# Side-chain replacements in a minibinder against a dioxygenase β subunit

The starting design is a helical, 70-residue minibinder modelled against the β subunit of a bacterial aromatic-ring-hydroxylating dioxygenase.

Target: MNLVHAKNDIYLDLQKHLFQEARILSAERYDDWLNTILSDDIYYCMDMPQRRFREDKSGQRAPTKTPIFKDDMESLKVRVGRYSTGFVWAENPMNASRHIISNVEVFETDEKDQFKVYSIVELHRSRLDSDRKRFTVGREDTWIKSAEGYKLLTRSMTLDDSVVLDSNMNFFL

Starting design: SMGYPPLDEEQAYEAVKAIIFEMLQEGATLEEIDQAAIKHMKDYGYGEEYSYIYERAWNDAFFLYKELQK

A model of the two together, with the target as the first chain:
């Protein structure tokens, strides 16, 4: 399928939504994210990064069976709910987070109300004075137009191979 | 206290994953699950600096639980 750029007004509207989302996520306002940004039909996924080796060492591919995210709305609510228990170690003390969104492209799809949105997010997190992390993630989204503006319908994320993550992430991209 | 040898990380992961998975199947609350899993980690000598083991175990148990709901 040939990609057709969305009209400029649609591009600007979706860029504004991406920047609003980034501010909400950086502020860890996850209930706002669930209720105002996400479609009820959200599919939110990220596979574990695979490493390339000069030799085929199958033992180094263990993470390929367990994704980092593979979530619908119910699953995302469970993850957000965990933060309210106060027992998530990685979030106590609270992390300082900054989402930087770049390389935004918006394309039409075969569905008149749905748009394909590519972006790159760079997330800077710090916990305590010495624990600083940087994540660079490619995002391929579908956003759907509704009566209340645009909602995120799908997000497929690709983590940079140079970033090593545990199998769990207590933040959203 | 200081008499406990460090548990093998893979053993800790598997034990915590099993606890979380079983409690999800039993309908335990998120708070009950986190309390039990964190207590288990601490009983085997893993403090907060090893929270990545717990978070990995939680995520994997949750995916396993979700797969069984299909």
């Amino acid at each position: 399928m040939n990609l057709v750029h969305a009209k400029n007004d649609i591009y600007l509207d979706l860029q504004k939504h991406l920047f609003q989302e980034a501010r909400i996520l950086s502020a860890e306002r996850y209930d706002d994210w669930l209720n105002t940004i996400l479609s009820d039909d959200i599919y939110y996924c990220m596979d574990m990064p695979q490493r390339r080796f000069r030799e085929d060492k199958s033992g180094q591919r263990a993470p390929t069976k367990t994704p980092i995210f593979k979530d619908d709305m119910e699953s995302l609510k469970v993850r957000v709910g965990r933060y309210s228990t106060g027992f998530v170690w990685a979030e106590n003390p609270m992390n300082a987070s900054r989402h930087i969104i770049s390389n935004v492209e918006v394309f039409e799809t075969d569905e008149k109300d749905q748009f394909k949105v590519y972006s790159i997010v760079e997330l800077h997190r710090s916990r305590l004075d010495s624990d600083r992390k940087r994540f660079t993630v490619g995002r391929e989204d579908t956003w759907i137009k509704s009566a209340e503006g645009y909602k995120l319908l799908t997000r497929s994320m690709t983590l940079d191979d140079s970033v090593v993550l545990d199998s769990n992430m207590n933040f959203f991209l | 206290s200081m008499g406990y040898p460090p548990l093998d990380e893979e053993q800790a992961y598997e034990a915590v994953k099993a606890i979380i998975f079983e409690m999800l199947q039993e309908g335990a609350t998120l708070e009950e699950i986190d309390q039990a899993a964190i207590k288990h980690m601490k009983d085997y000598g893993y403090g907060e600096e090893y929270s990545y083991i717990y978070e990995r175990a939680w995520n994997d148990a949750f995916f396993l639980y979700k797969e069984l709901q299909k």

Helices 2 and 3 form most of the binding face. Binder I38, M41, K42, E48 and S51 gather around target W89, while binder L30, W58 and F62 cover target V78. Binder D34 and E55 form salt bridges with target R82, and binder E48 forms one with target R127.

All structures and outcomes here come from computation, not measurement. Each round is compared with the parent sequence, the best design up to that point. Residues belong to the binder unless marked as the target's.

## Round 1: R56→Q

Built from the starting design, the R56→Q variant is predicted to bind neither more strongly nor more weakly. R56, in helix 3, has no stable partner in this pose, and glutamine only grazes target M48.

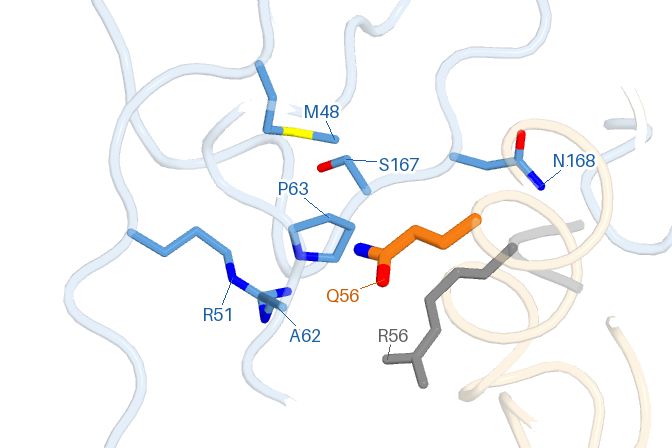
R56→Q, with the old side chain gray, the new one orange and target residues, including M48, blue. Throughout, dashed lines are the polar contacts of just the one model drawn; the text follows the consensus of the predictions, so the two can differ.

## Round 2: D34→W

The predicted effect of D34→W on binding is neutral. This helix 2 position gives up its salt bridge to target R82 and hydrogen bond to target T85. Tryptophan lies against target F87 and V88 and hydrogen-bonds to the latter's backbone, which may compensate.

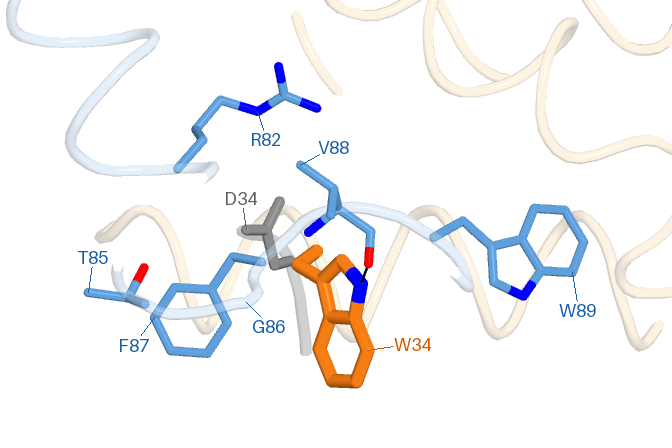
D34→W beside target R82, T85, F87 and V88.

## Round 3: R56→Y + F63→W

With R56→Y + F63→W, the modelled hold on the target is neither tighter nor looser. Y56 reaches target R51, F53 and P63, while W63, also in helix 3, keeps target T66 and K70 but loses the residues between them. Gains and losses may cancel.

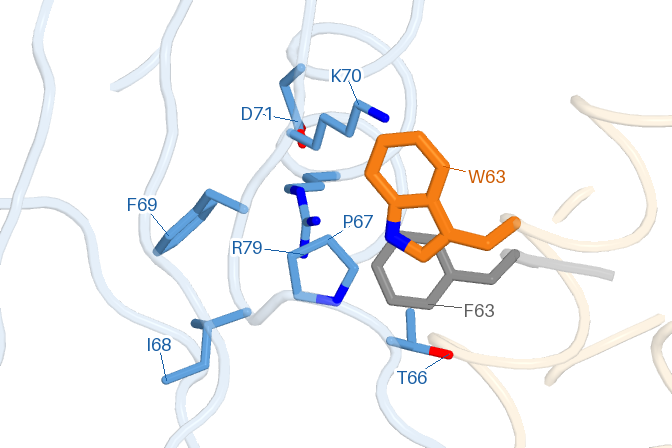
F63→W beside target T66 through K70.

## Round 4: E31→K + F63→H

E31→K + F63→H probably makes no real difference to predicted affinity. Position 31, in helix 2, loses contact with target F87. Histidine trades some of the phenylalanine's packing for hydrogen bonds to target R79 and the backbone of target P67.

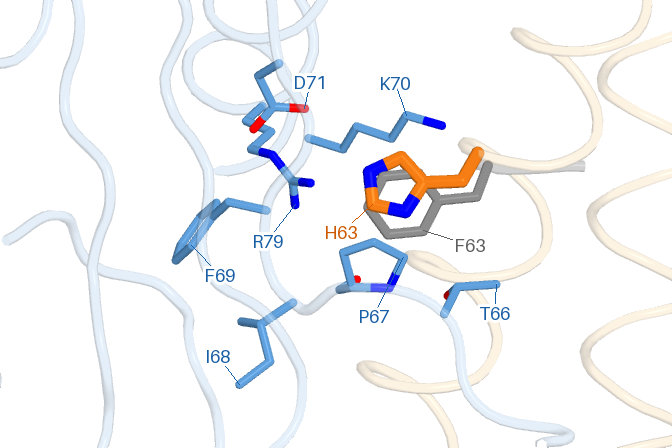
F63→H beside target P67, F69 and R79.

## Round 5: Q35→N + E55→P

The Q35→N + E55→P variant is predicted to bind more weakly than the parent sequence. Beforehand, Q35 touches target F87 and E55 pairs with target R82; the variant cannot be placed reliably. Proline removes a charge and may distort helix 3, but its effect is not isolated.

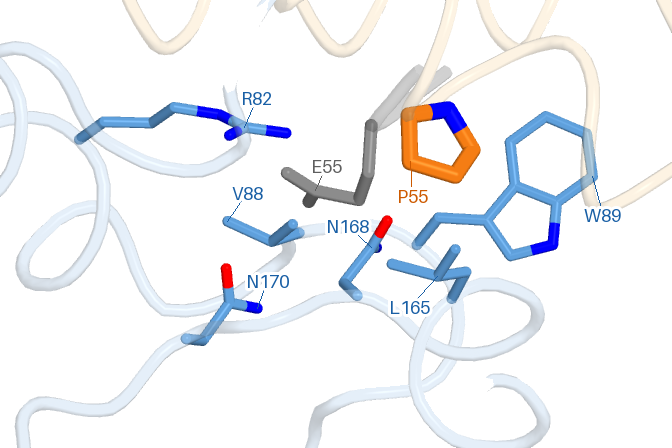
E55→P beside target R82, N168 and N170.

## Round 6: E55→K

The computed effect of E55→K on binding is detrimental. No dependable pose emerges. Lysine puts a positive charge where glutamate pairs with target R82, so repulsion plausibly replaces attraction.

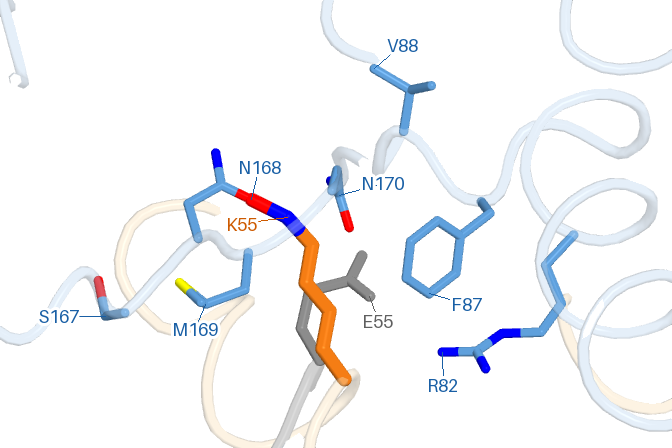
E55→K beside target R82, N168 and N170.

## Round 7: L30→V

L30→V leaves the predicted hold about the same. Leucine, in helix 2, spans target V78, G81 and R82, whereas the shorter valine reaches only the arginine. That lost reach seems tolerable, and the starting design remains the parent sequence.

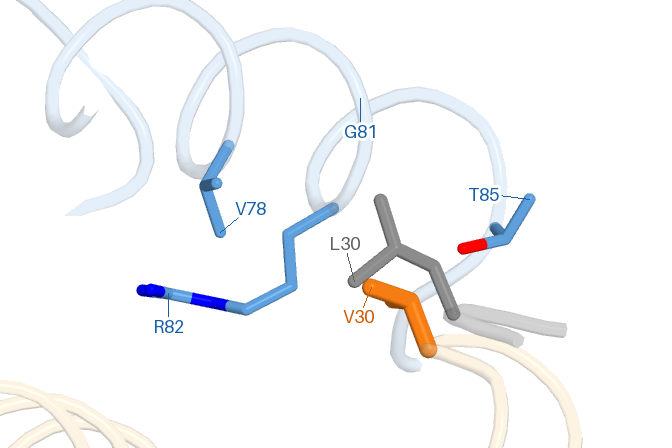
L30→V beside target V78, G81 and R82.

## Round 8: D8→T + N59→S

D8→T + N59→S probably brings a gain in predicted affinity, and the variant becomes the parent sequence. Loop position 8 has no lasting target contact in either form. In helix 3, serine keeps asparagine's hydrogen bonds to target R79 and the target I68 backbone, but drops the one to target P67.

The pose shifts: S51 gains hydrogen bonds to the backbone of target S167 and M169, Y52 meets target M48, and F63 leaves target T66 and P67. The smaller serine may let the helix settle differently, although neither replacement is tested alone.

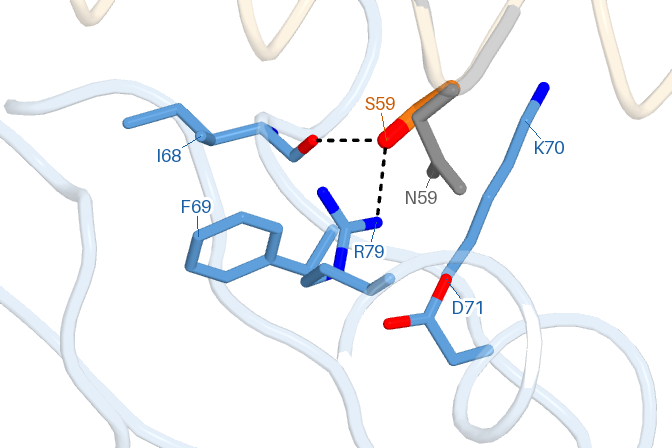
N59→S beside target I68 and R79, with the old binder laid onto the new pose.

## Round 9: E31→K

Built from the new parent sequence, the E31→K variant is the weaker binder in the prediction. Glutamate only brushes target T85. Lysine rests on target F87, but D34 loses that contact and S59 loses its bond to target I68. The cost may therefore be indirect, and it is not evident in round 4's different background.

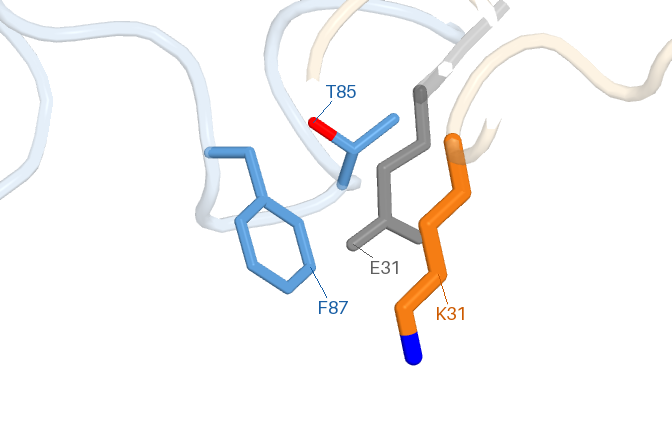
E31→K beside target T85 and F87.

## Round 10: R56→M

R56→M has a detrimental effect on predicted binding. In the shifted pose, R56 lies against target M48 and I68 and hydrogen-bonds to target T66, despite the like charge of target K65 nearby. Methionine touches target M48 and F53 but lacks that bond. A position that was permissive in round 1 now appears to matter.

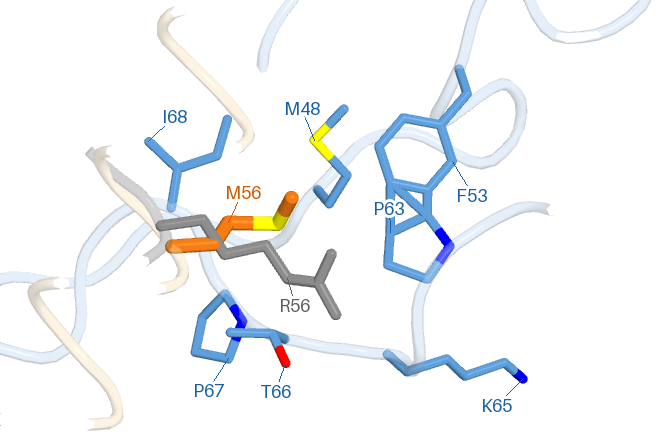
R56→M beside target M48, F53, T66 and I68.

## Round 11: R56→D

With R56→D, the modelled hold is far looser. The variant has no trustworthy placement. Although an acid might seem suited to target K65, aspartate is probably too short to reproduce arginine's contacts, and it is a poorer helix former.

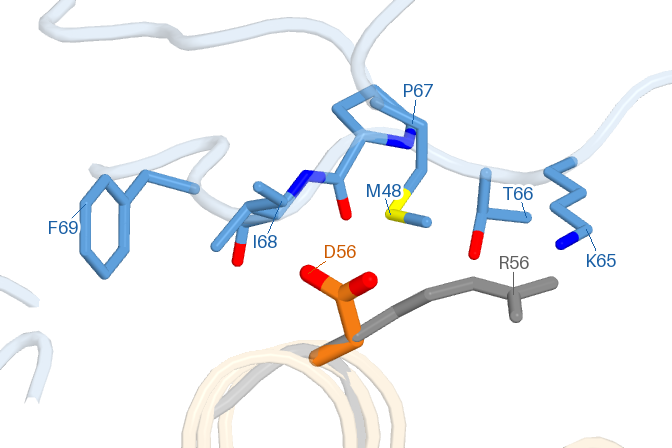
R56→D beside target M48, K65 and T66, with the variant laid onto the earlier pose.

## Round 12: L30→Q + Y54→V

Expected affinity is probably unchanged by L30→Q + Y54→V. Q30 stays against target V78 and R82 and bonds to the latter's backbone. Position 54, in helix 3, exchanges a hydrogen bond to target R82 for packing against target W89. R56 also loses its bond to target T66, so opposing effects could be hidden.

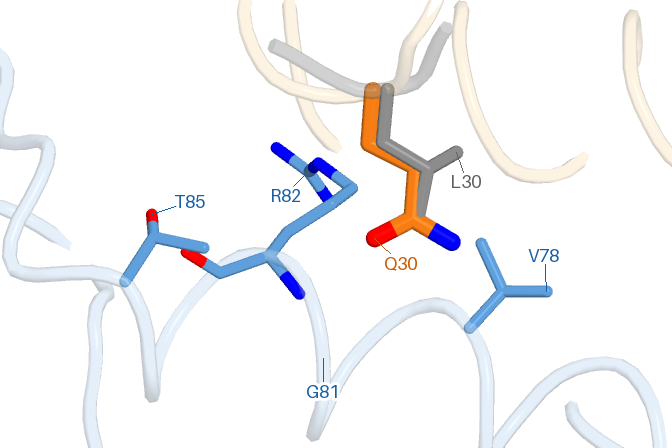
L30→Q beside target V78 and R82.

## Round 13: W58→D + S59→V

The W58→D + S59→V variant is predicted to be a far weaker binder. Its pose is uncertain. Aspartate removes the broad ring covering target V78 and R82, and valine lacks serine's hydrogen-bonding hydroxyl near target I68 and R79. Either loss, or both, could be responsible.

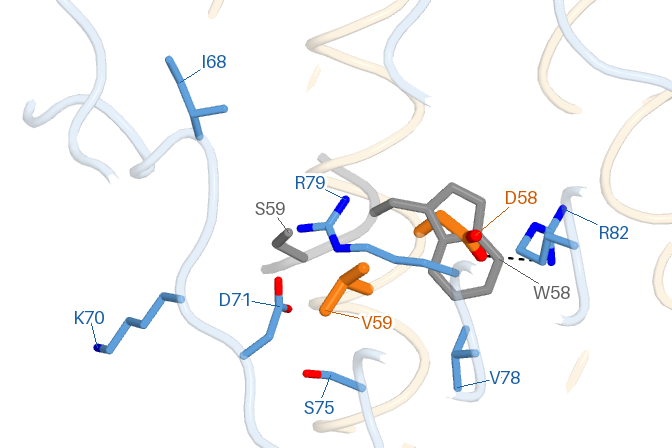
W58→D + S59→V beside target I68, V78, R79 and R82.

## Round 14: D34→Y

The effect of D34→Y on computed binding is unfavorable. Tyrosine contacts target F87, V88 and W89 but forfeits the salt bridge to target R82. The pose shifts, and E48 loses its salt bridge to target R127. Since tryptophan is tolerated here in round 2, the wider rearrangement may matter more than loss of the acid alone.

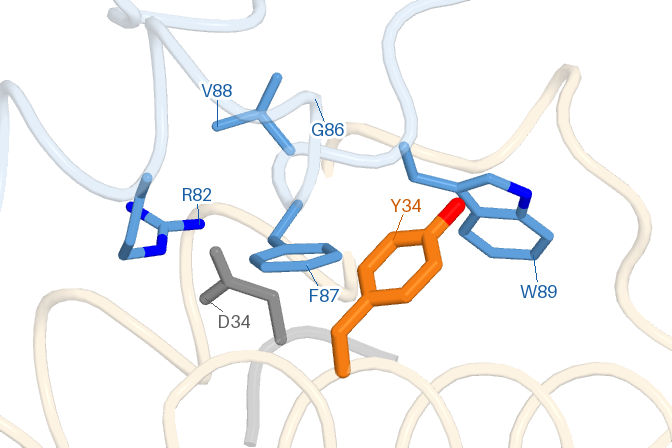
D34→Y beside target R82, F87, V88 and W89.

## Round 15: K42→F + R56→T

K42→F + R56→T greatly loosens the predicted hold. No reliable arrangement is found. K42, in helix 2, only skims target V88 and W89 in the parent sequence, whereas R56 is well engaged. Loss of the arginine would fit rounds 10 and 11, but phenylalanine may also contribute.

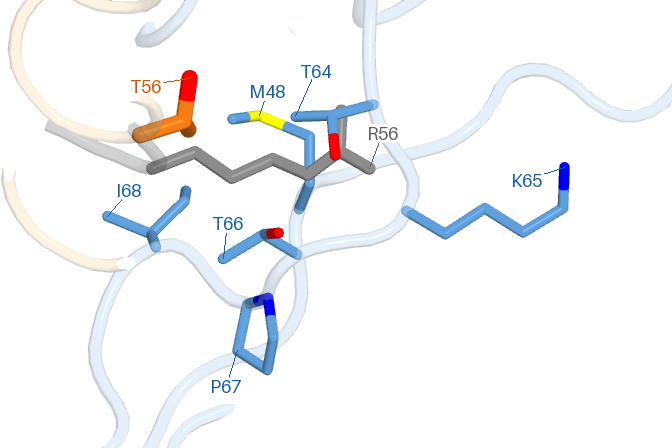
R56→T beside target M48, T66 and I68.

## Round 16: E9→Q

E9→Q probably causes a loss in predicted affinity. Neither residue at this helix 1 position touches the target consistently. Elsewhere, contacts with target M48, F69 and M169 are lost, but no local interaction explains why.

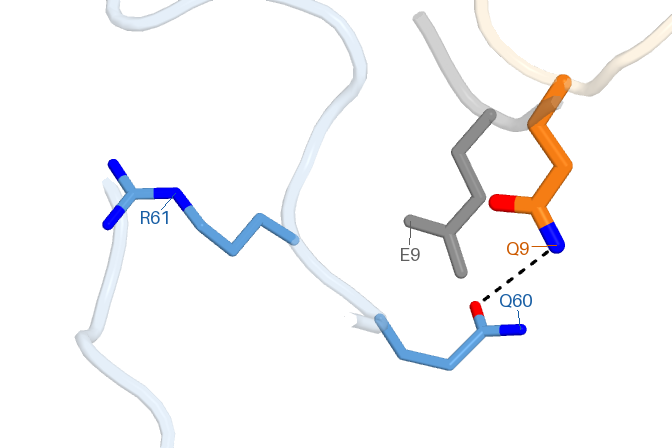
E9→Q with target Q60 and R61.

## Round 17: Y54→F + R56→Q

The Y54→F + R56→Q variant is modelled as a weaker binder than the parent sequence. Phenylalanine loses the hydrogen bond to target R82 and gains no firm packing in return. Glutamine contacts target T66 and I68 but not target M48. The two effects cannot be separated.

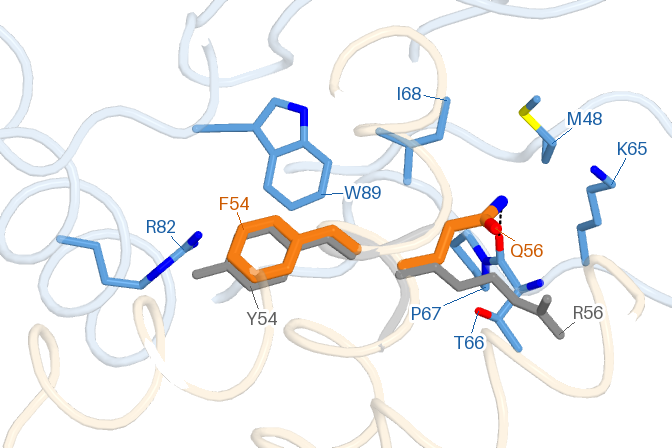
Y54→F + R56→Q beside target M48, T66, I68 and R82.

## Round 18: Y54→L

The predicted effect of Y54→L on binding is strongly favorable, and the replacement is kept. Leucine gives up the hydrogen bond to target R82 and settles against target W89. Y52 gains contact with target I68, while S51 loses its bond to target S167.

Nonpolar contact with the indole ring appears to be worth more than tyrosine's polar bond. Valine reaches the same ring in round 12 without a net gain, perhaps because it is shorter and less suited to a helix, or because L30→Q offsets it.

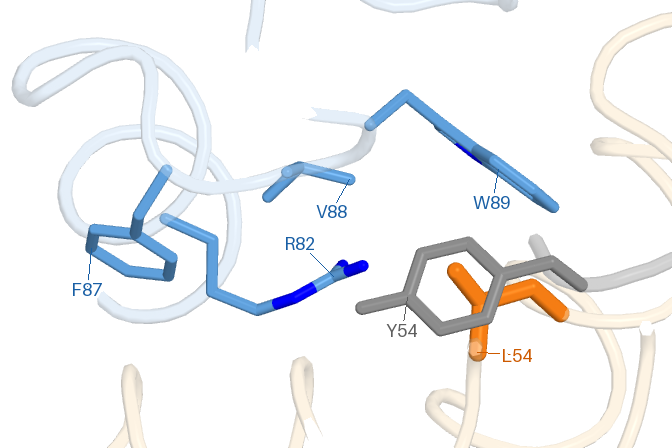
Y54→L beside target R82 and W89.

## Final design: D8→T + Y54→L + N59→S

The best design carries the replacements from rounds 8 and 18. Its interface is modelled with confidence, and it is predicted to bind far better than the starting design.

Final sequence: SMGYPPLTEEQAYEAVKAIIFEMLQEGATLEEIDQAAIKHMKDYGYGEEYSYILERAWSDAFFLYKELQK

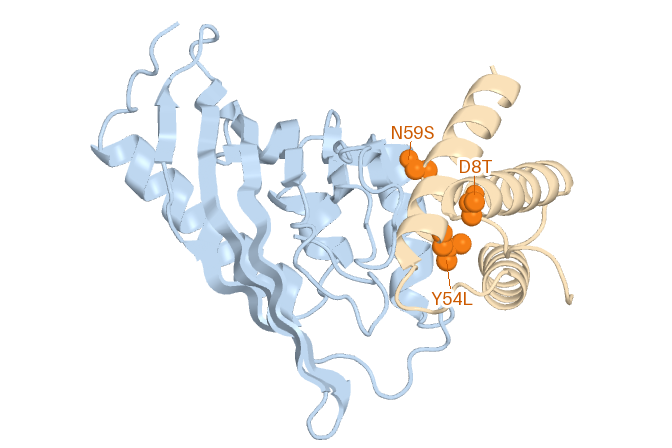
The final complex, with the target pale blue, the binder pale orange and side chains that differ from the start as orange spheres.

## What the target wants from a binder

The predictions favor nonpolar packing around target W89, supplied by I38, M41 and L54. Leucine at 54 is the only replacement that produces a gain on its own. A second patch, along the target helix bearing V78 and R82, is covered by the bulky L30, W58 and F62, although position 30 tolerates a smaller or polar residue.

Acids are favored opposite the target's arginines. In the final model, E55 pairs with target R79 and R82, E48 with target R127, and the more replaceable D34 with target R82. Arginine is preferred at 56, beside target T66 and I68, once the pose has shifted. T8 and S59 are supported only as a pair, and neither has a steady contact in the final model.

The predictions argue against lysine at 55, methionine or aspartate at 56, and, in the shifted pose, lysine at 31, tyrosine at 34 and glutamine at 9. Paired replacements also suggest avoiding proline at 55 and the joint loss of W58 and S59. Tolerance seen in one pose should be rechecked whenever the binder moves.